# Side-chain swaps in a nanobody modelled against a Eubacteriales phosphoesterase

Target, a phosphoesterase from Eubacteriales or one domain of it: MDGSQIYCVHDRGVEGGIMMKLIVFSDSHRRNSSDMLVIIDEEKPDAVLHLGDVVDDADDIRSVYPDLKVYNVRGNNDYGWRAQDVQDNLIVCAGQVKLFLTHGHLYGVRRNTKALAAAARRHDCQMALYGHTHEAEIDRDGGILIANPGSISLPYVAAPPSYLRLVIEETDIQPEIIYLDQKR

Starting binder, a 123-residue nanobody (VHH): EVQLVESGGGVVQPGRSLRLSCAASGFTSTDYRDHWVRQAPGKGLEWIGNINSNGILLYNPSLKSLVTISRDDSTNTLYLQMNSLRAEDTAIYYCARRVRNPNEPEPTMELYWGKGTLVTVSS

Predicted starting complex, target first:
């Protein structure tokens, strides 16, 4: 296929009953780094996924949390030397499921998510994660879960900034969009 | 010519319930997401929640316990049920539809707004 790299959150020695929590951010656009760090402290995830726009924001998380697993992909505003080693797509294994990570701009997600769903199927993924539109979404295309965390900084349609929480137990994926509190 | 028309607003006493409707017509896209948004006097827009074309709901967490969004696909009508209304729920309530253009070469997301319906919660 396109040679997408595969990364696993836990090694295969952990079986049955293990709950993994992943926190997914996207479209931070060099803003609200402190909000992402507070969220990580509160949620205490097993890994963080960042769906692009921009790579620098994922690197900021790594610099504060050097032991935290951070997986990120390149967005449409990510090019040049800072992004040259960052992949356009990743496959992340968590529990018994595979997650297809992309920013989405290469799959025409502003038009529809059909090409994205097809890519996830080709890689035997149960879920596709995308950004780019700044619109939080949880949807399904056949057997594929499709989700967008929204933008942590620049949300669409007067919605609050948001992120996605994934709780994974074996083959079960429980996605939830979490909106930031705009009071205070 | 696409159109969104809200109805069901009016004056209501605190503690009562109210259901707003939004009739959508003229839309041909099957990939859309419908939003309810409100604006209280002197305040900015406050997003209430949305429902996509597959019926999946997202809510503003500050309002989730007070509202229910639903849609009747046979009449292409969006609903907002509001319970235990308070004076602070006085606002103009808007529906909005975001469509994606699956048959167009340009990647666009278009947002259409209704004119709004006024809800006044007053004793």
């Amino acid at each position: 296929m396109d040679g997408s790299q595969i990364y696993c959150v836990h090694d295969r020695g952990v079986e049955g009953g293990i709950m993994m929590k992943l926190i997914v951010f996207s479209d931070s656009h060099r803003r609200n780094s402190s909000d992402m760090l507070v969220i990580i402290d509160e949620e205490k995830p097993d890994a963080v996924l960042h769906l692009g726009d921009v790579v620098d924001d994922a690197d900021d998380i790594r610099s504060v949390y050097p032991d935290l697993k951070v997986y990120n992909v390149r967005g449409n505003n990510d090019y040049g030397w800072r992004a040259q080693d960052v992949q356009d797509n990743l496959i992340v294994c968590a529990g018994q499921v595979k997650l297809f990570l992309t920013h989405g701009h290469l799959y025409g997600v502003r038009r529809n998510t059909k090409a994205l769903a097809a890519a996830a199927r080709r890689h035997d993924c149960q879920m596709a994660l995308y950004g780019h539109t700044h619109e939080a979404e949880i949807d399904r295309d056949g057997g594929i879960l499709i989700a967008n965390p929204g933008s942590i900084s620049l949300p669409y349609v007067a919605a609050p900034p948001s992120y996605l929480r994934l709780v994974i137990e074996e083959t079960d994926i429980q996605p939830e969009i979490i909106y930031l509190d705009q009071k205070r | 010519e696409v159109q969104l028309v809200e109805s069901g607003g009016g004056v209501v006493q605190p503690g009562r319930s109210l259901r707003l409707s939004c009739a959508a017509s003229g839309f041909t896209s099957t990939d859309y997401r419908d939003h309810w948004v409100r604006q209280a006097p002197g305040k900015g827009l406050e997003w209430i929640g949305n429902i996509n074309s597959n019926g999946i709901l997202l809510y503003n967490p500050s309002l989730k316990s007070l509202v229910t969004i639903s849609r009747d696909d046979s009449t292409n009508t969006l609903y907002l049920q509001m319970n235990s209304l308070r004076a602070e729920d006085t606002a103009i309530y808007y529906c909005a539809r975001r469509v994606r253009n699956p048959n167009e070469p340009e990647p666009t997301m278009e947002l259409y707004w209704g004119k709004g319906t006024l809800v006044t919660v007053s004793s």

The target site combines an acidic stretch (E135, E137, D139), a basic segment (R110, R111) and largely nonpolar surface (A136, I138, Y156 to P160, I177, Y179). The nanobody meets it with its three binding loops, CDR1 to CDR3, and part of its framework. Numbering runs sequentially along each chain and follows no antibody scheme.

All structures, and all judgements of a swap's effect on binding, are computed rather than measured. Each trial starts from the best design so far, called the parent.

## Trial 1: D31→T + R98→G

Predicted affinity falls sharply with D31→T in CDR1 and R98→G in CDR3. In the parent, D31 only grazes target R111 and N112, whereas R98 forms a salt bridge with target E135 and rests against Y156. The variant cannot be placed reliably on the target. Glycine removes the bridging side chain and loosens the backbone, making it the likelier cause, although the swaps are not tested separately.

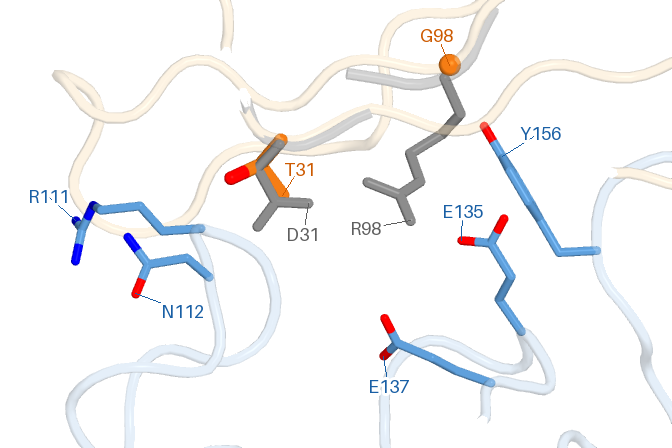
R98→G and D31→T, with old side chains in gray, new in orange, and target R111, N112, E135, E137 and Y156 in blue. These views use one predicted model apiece and draw its polar contacts as dashes; the text counts only contacts that most of the models share.

## Trial 2: N52→W + L111→Y

Tryptophan at CDR2 position 52 and tyrosine at CDR3 position 111 come out far behind in the prediction. The parent's N52 hydrogen-bonds to target D139, and its L111 lies against target V157. Both replacements are bulkier and may crowd the interface, but no dependable complex emerges to show whether either does.

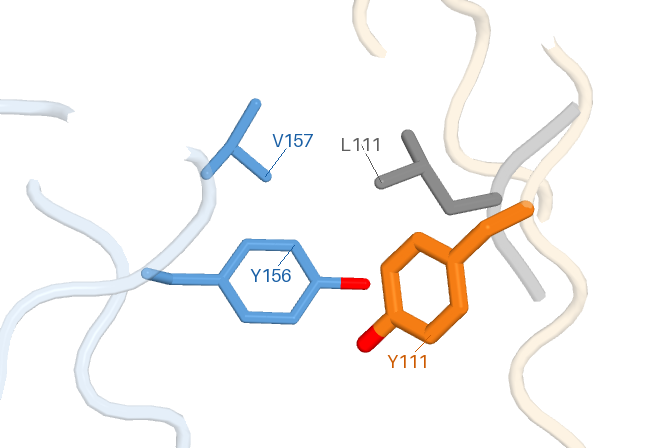
L111→Y beside target Y156 and V157, with the variant laid onto the parent's pose.

## Trial 3: L58→I

The CDR2 variant L58→I is expected to be a weaker binder. Leucine fits against target A136 and I177, while the variant's binding position is uncertain. Isoleucine has the same size but branches closer to the backbone, which suggests that shape matters at this nonpolar patch.

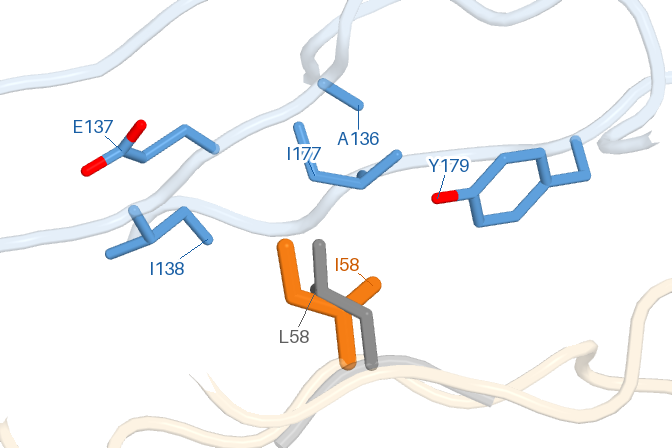
L58→I among target A136, E137, I138, I177 and Y179.

## Trial 4: R98→Y

With tyrosine at binder position 98, the modelled interface deteriorates. An aromatic ring could in principle lie against target Y156, but it cannot replace arginine's salt bridge to E135. Lost charge pairing is a plausible contributor, though the new contacts are unresolved.

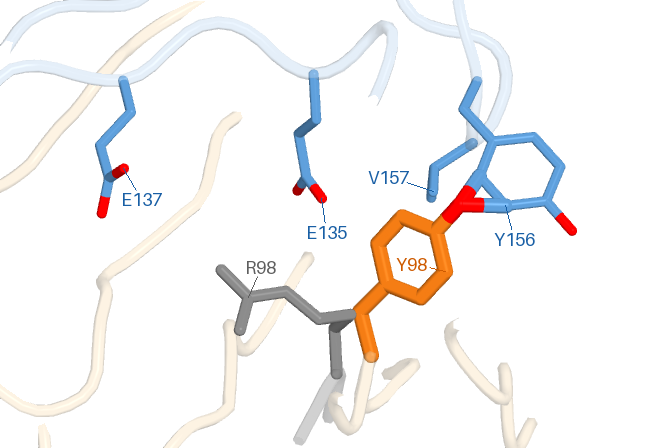
R98→Y near target E135, E137, Y156 and V157.

## Trial 5: I56→W

Predicted affinity falls when I56 in CDR2 becomes tryptophan. Isoleucine sits against target I138 and D139, and the variant finds no well-defined position. The broad ring may fit this surface less well than the compact, branched side chain.

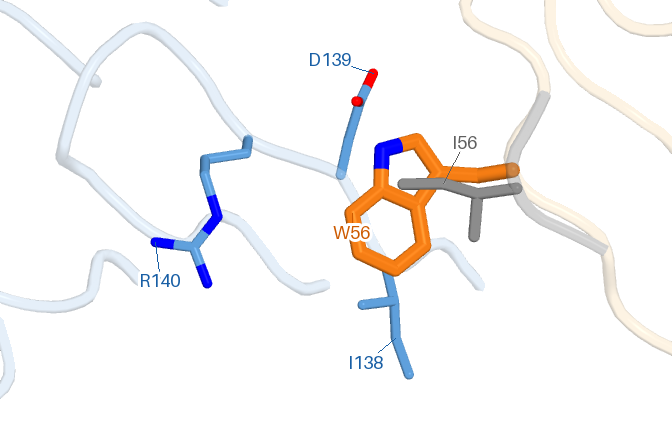
I56→W next to target I138, D139 and R140.

## Trial 6: L58→V + P105→I

Combining L58→V with P105→I in CDR3 gives what is expected to be a much weaker binder. Valine may fall short of target A136 and I177, which leucine reaches. Binder P105 has no lasting contact with the target, but its ring may help shape the loop. Without a trustworthy model of the variant or either swap alone, the loss cannot be apportioned.

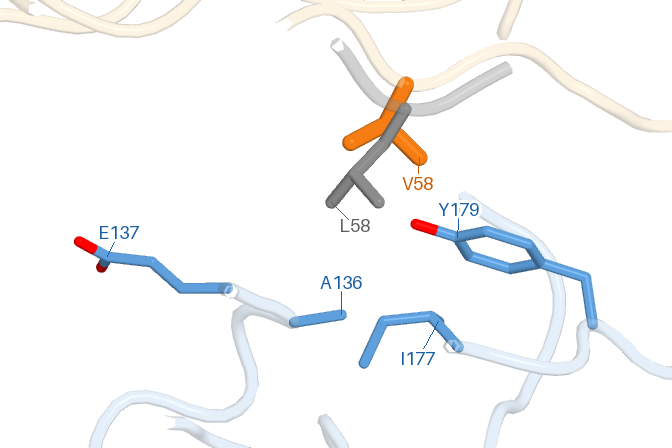
L58→V facing target A136, E137, I177 and Y179.

## Trial 7: I56→L

Leucine at binder position 56 comes out behind in the prediction. Where isoleucine meets target I138 and D139, leucine's contacts cannot be established. Since both an isomer and the larger tryptophan do worse, the surface seems to prefer isoleucine's particular shape.

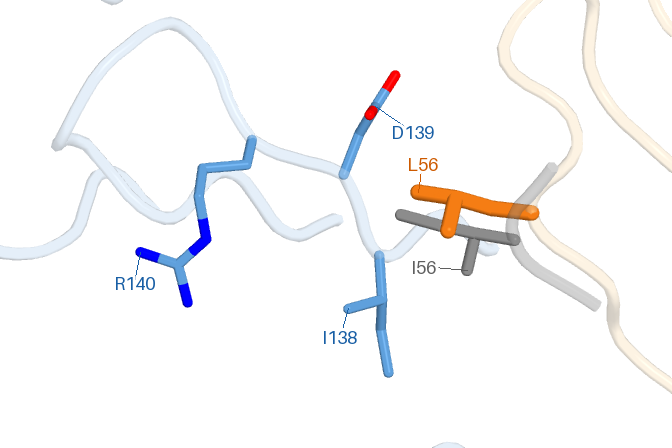
I56→L alongside target I138, D139 and R140.

## Trial 8: P107→D + M109→L

Predicted affinity is about unchanged by P107→D + M109→L in CDR3, and the starting design remains the parent. P107 lies against target R110 and hydrogen-bonds to it through the binder backbone, whereas D107 only brushes it. L109 keeps methionine's contacts with target R110, T133 and Y156. Elsewhere, binder L111 gains contact with target Y156 and binder L58 loses target I177, so gains and losses may cancel.

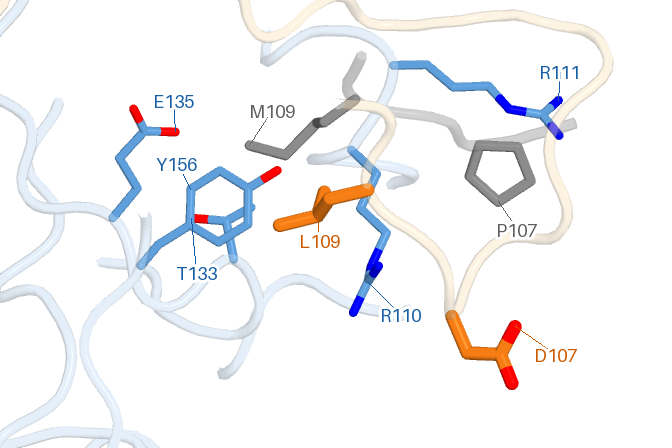
M109→L and P107→D with target R110, R111, T133, E135 and Y156.

## Trial 9: N54→H

Histidine at CDR2 position 54 comes out level in the prediction and is not kept. It hydrogen-bonds to target D139 as asparagine does, and its ring adds packing there without evident benefit.

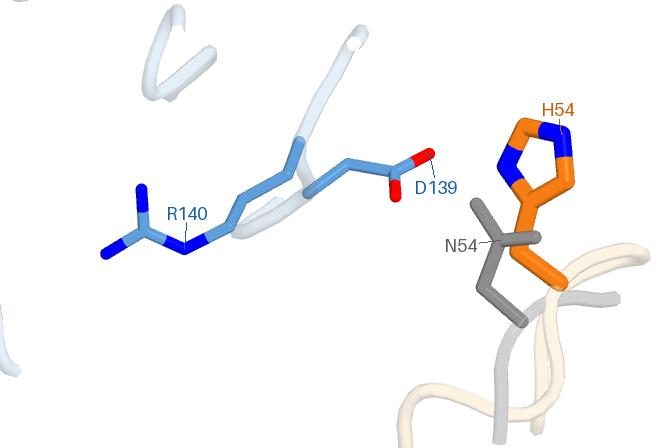
N54→H beside target D139 and R140.

## Trial 10: N52→R + R98→K

The modelled interface deteriorates severely with N52→R + R98→K. The parent's N52 and R98 engage target D139 and E135, respectively. Positive replacements might seem suited to these acidic partners, yet no convincing complex forms. Arginine may be too large at 52, or lysine may lack the reach and hydrogen-bonding geometry needed at 98.

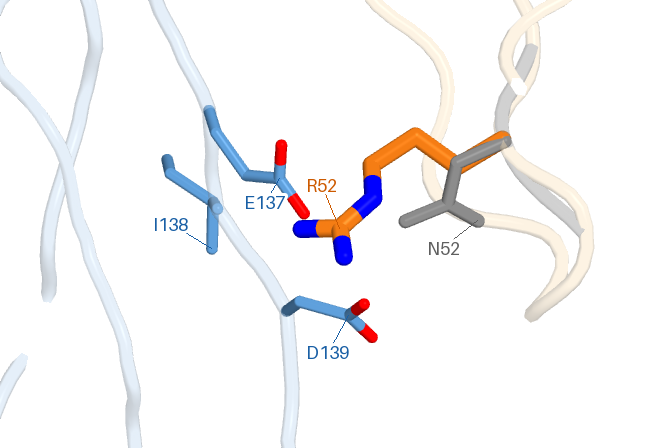
N52→R near target E137, I138 and D139, with the variant superimposed on the parent's pose.

## Trial 11: R33→A

Predicted affinity rises sharply with R33→A in CDR1, and this variant becomes the parent. Arginine lies against target E137 and forms a salt bridge with it, while alanine merely skims E135. The hydrogen bonds from binder N52 to target D139 and from the binder's P107 backbone to target R110 also disappear.

These losses do not explain the gain. One possibility is that R33 crowds a region already served by binder R98 and R100, the latter also paired with target E137, so that removing it relieves strain or repulsion.

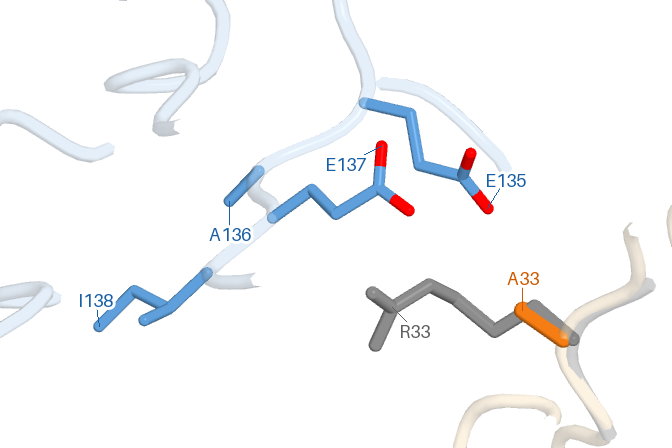
R33→A opposite target E135, A136, E137 and I138.

## Trial 12: E106→I + P107→D

The modelled interface improves with E106→I + P107→D in CDR3, and both swaps are carried forward. E106 hardly reaches target R111, and I106 makes no persistent contact. P107 rests against target R110, whereas D107 contacts G108, R110 and R111, hydrogen-bonds to the backbone of both arginines and forms a salt bridge with R111. The backbones of binder E104 and P105 lose their hydrogen bonds to that residue.

An acidic side chain suits this basic segment, but aspartate cannot take sole credit. In trial 8, with a different parent and partner swap, it brings no net gain.

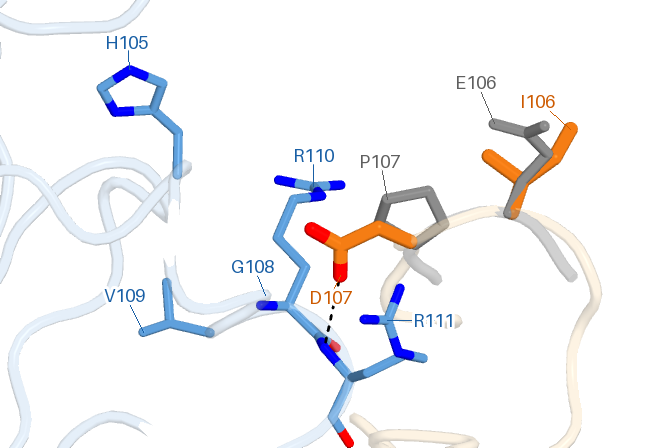
P107→D and E106→I with target H105, G108, V109, R110 and R111.

## Trial 13: H35→D + T108→D

Aspartates at CDR1 position 35 and CDR3 position 108 put the variant far behind in the prediction. In the current parent, H35 hydrogen-bonds to target E135 and touches V157, while T108 has only glancing contact with target R110. The variant's placement is unreliable. Repulsion between D35 and target E135 is a reasonable explanation, although D108 may contribute.

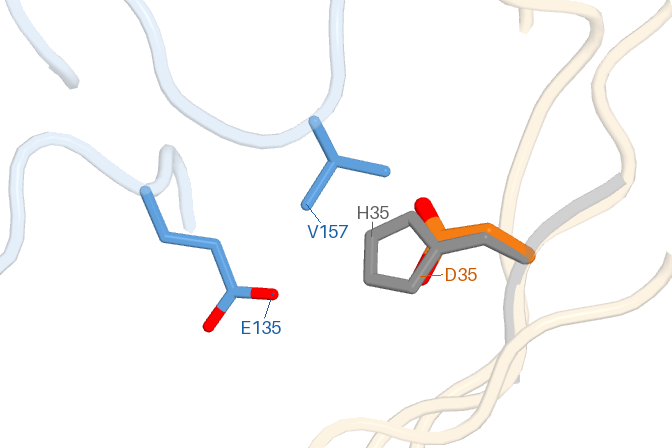
H35→D near target E135 and V157, with the variant overlaid on the parent's pose.

## Trial 14: N52→Y + R98→K

A much weaker binder is expected from N52→Y + R98→K. The parent's N52 now sits at the fringe of target E137, I138 and D139, while its R98 bridges both E135 and E137 and lies against Y156. No credible binding arrangement is found for the variant. As in trial 10, lysine at 98 accompanies a larger residue at 52, so poorer charge pairing and crowding cannot be told apart.

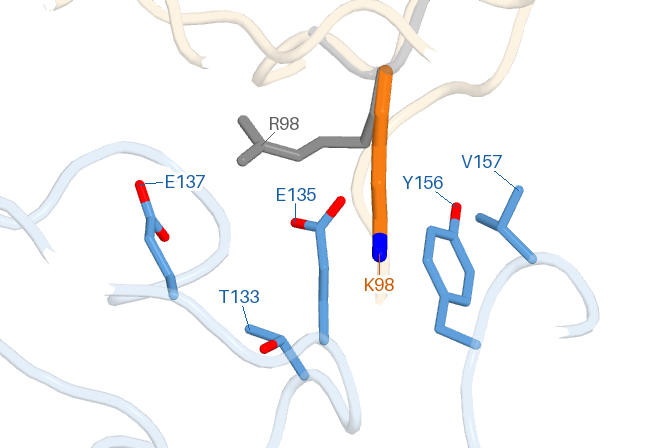
R98→K among target T133, E135, E137, Y156 and V157, with the variant laid onto the parent's pose.

## Trial 15: N54→H

On the current parent, N54→H leaves predicted affinity essentially where it is, and asparagine stays. Histidine again preserves the hydrogen bond to target D139 and adds packing against it. Binder N52 also regains its bond to D139, to no clear advantage.

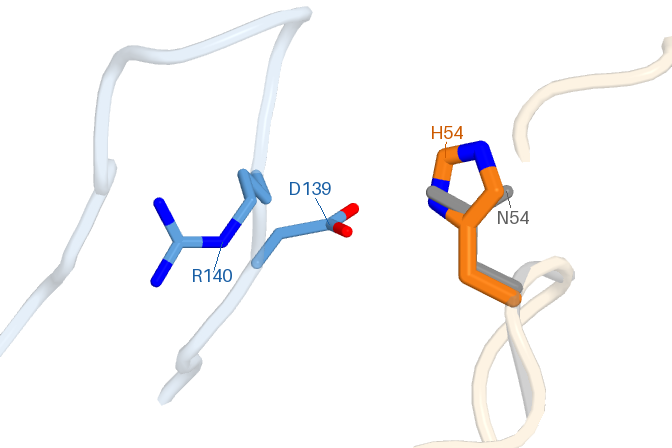
N54→H with target D139 and R140.

## Trial 16: M109→D

Predicted affinity falls when binder M109 becomes aspartate. Methionine spans target R110, T133 and Y156. Aspartate stays against R110 and gains a salt bridge there, but loses T133 and Y156, and binder R98 loses its bridge to target E137. The new charge pair apparently does not repay the loss of a longer, nonpolar side chain.

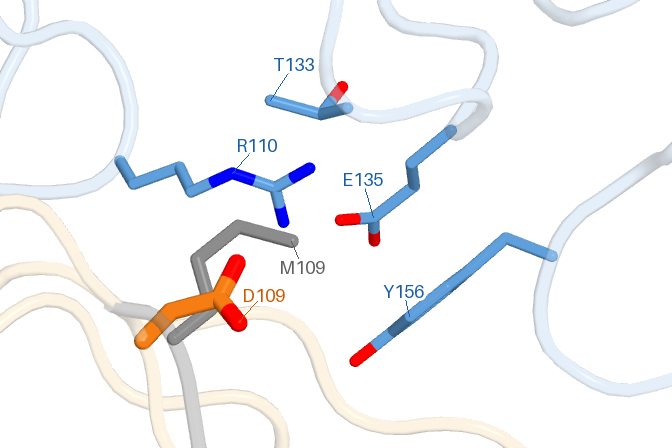
M109→D near target R110, T133, E135 and Y156.

## Trial 17: E104→S

The CDR3 swap E104→S comes out ahead in the prediction and is kept. Glutamate scarcely meets target R111, whereas S104 hydrogen-bonds to it through the binder backbone, restoring a bond lost in trial 12. The smaller side chain may act indirectly, by letting the loop settle into a suitable shape.

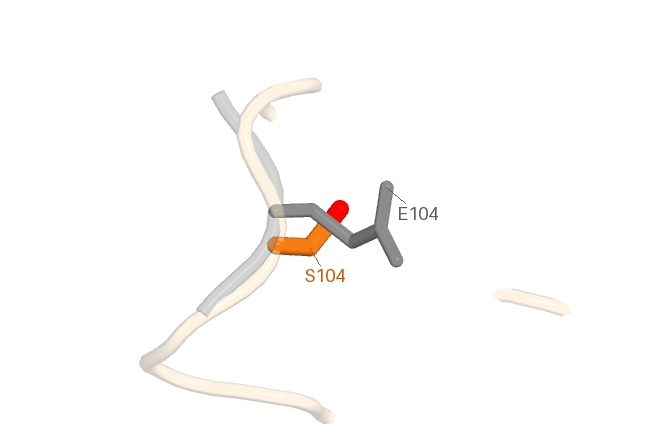
E104→S, with no target residue close enough to be drawn.

## The design with R33→A + E104→S + E106→I + P107→D

The best design of the series carries these four swaps. Its interface is modelled with confidence, and it is expected to be a much stronger binder than the start.

Final sequence: EVQLVESGGGVVQPGRSLRLSCAASGFTSTDYADHWVRQAPGKGLEWIGNINSNGILLYNPSLKSLVTISRDDSTNTLYLQMNSLRAEDTAIYYCARRVRNPNSPIDTMELYWGKGTLVTVSS

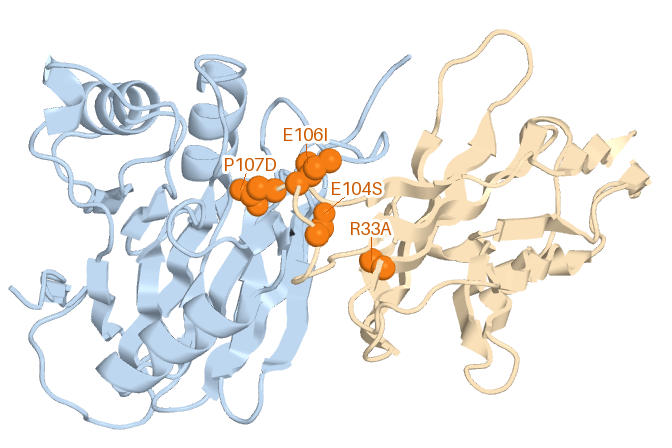
The whole final complex, with the target in pale blue, the binder in pale orange and side chains that differ from the start as orange spheres.

## What the predictions favor

At the target's acidic stretch, the predictions favor arginine at binder position 98, bridging target E135 and E137, with a small alanine at 33. Binder H35 hydrogen-bonds to target E135, and either asparagine or histidine at 54 serves target D139. Binder R100, never varied, links target E137, Y130 and the V109 backbone.

Packing positions favor specific nonpolar shapes: isoleucine at 56, leucine at 58 and methionine at 109, where leucine appears tolerated within a paired swap. Binder L45, W47, P61, L111 and W113 cover the target surface around V157 to P160 and Y179, though none is tested alone.

Beside target R110 and R111, the favored loop carries serine at 104 and the I106 and D107 pair. The final model retains only packing between D107 and target R111, so its salt bridge is less certain.

The predictions disfavor replacing binder R98, reshaping 56 or 58, and trading packing at 109 for charge. Paired swaps also caution against bulk at 52 and an acid at 35. A salt bridge alone is a poor guide here: binder R33 and D109 each form one, yet both come out behind a nonpolar alternative in the prediction.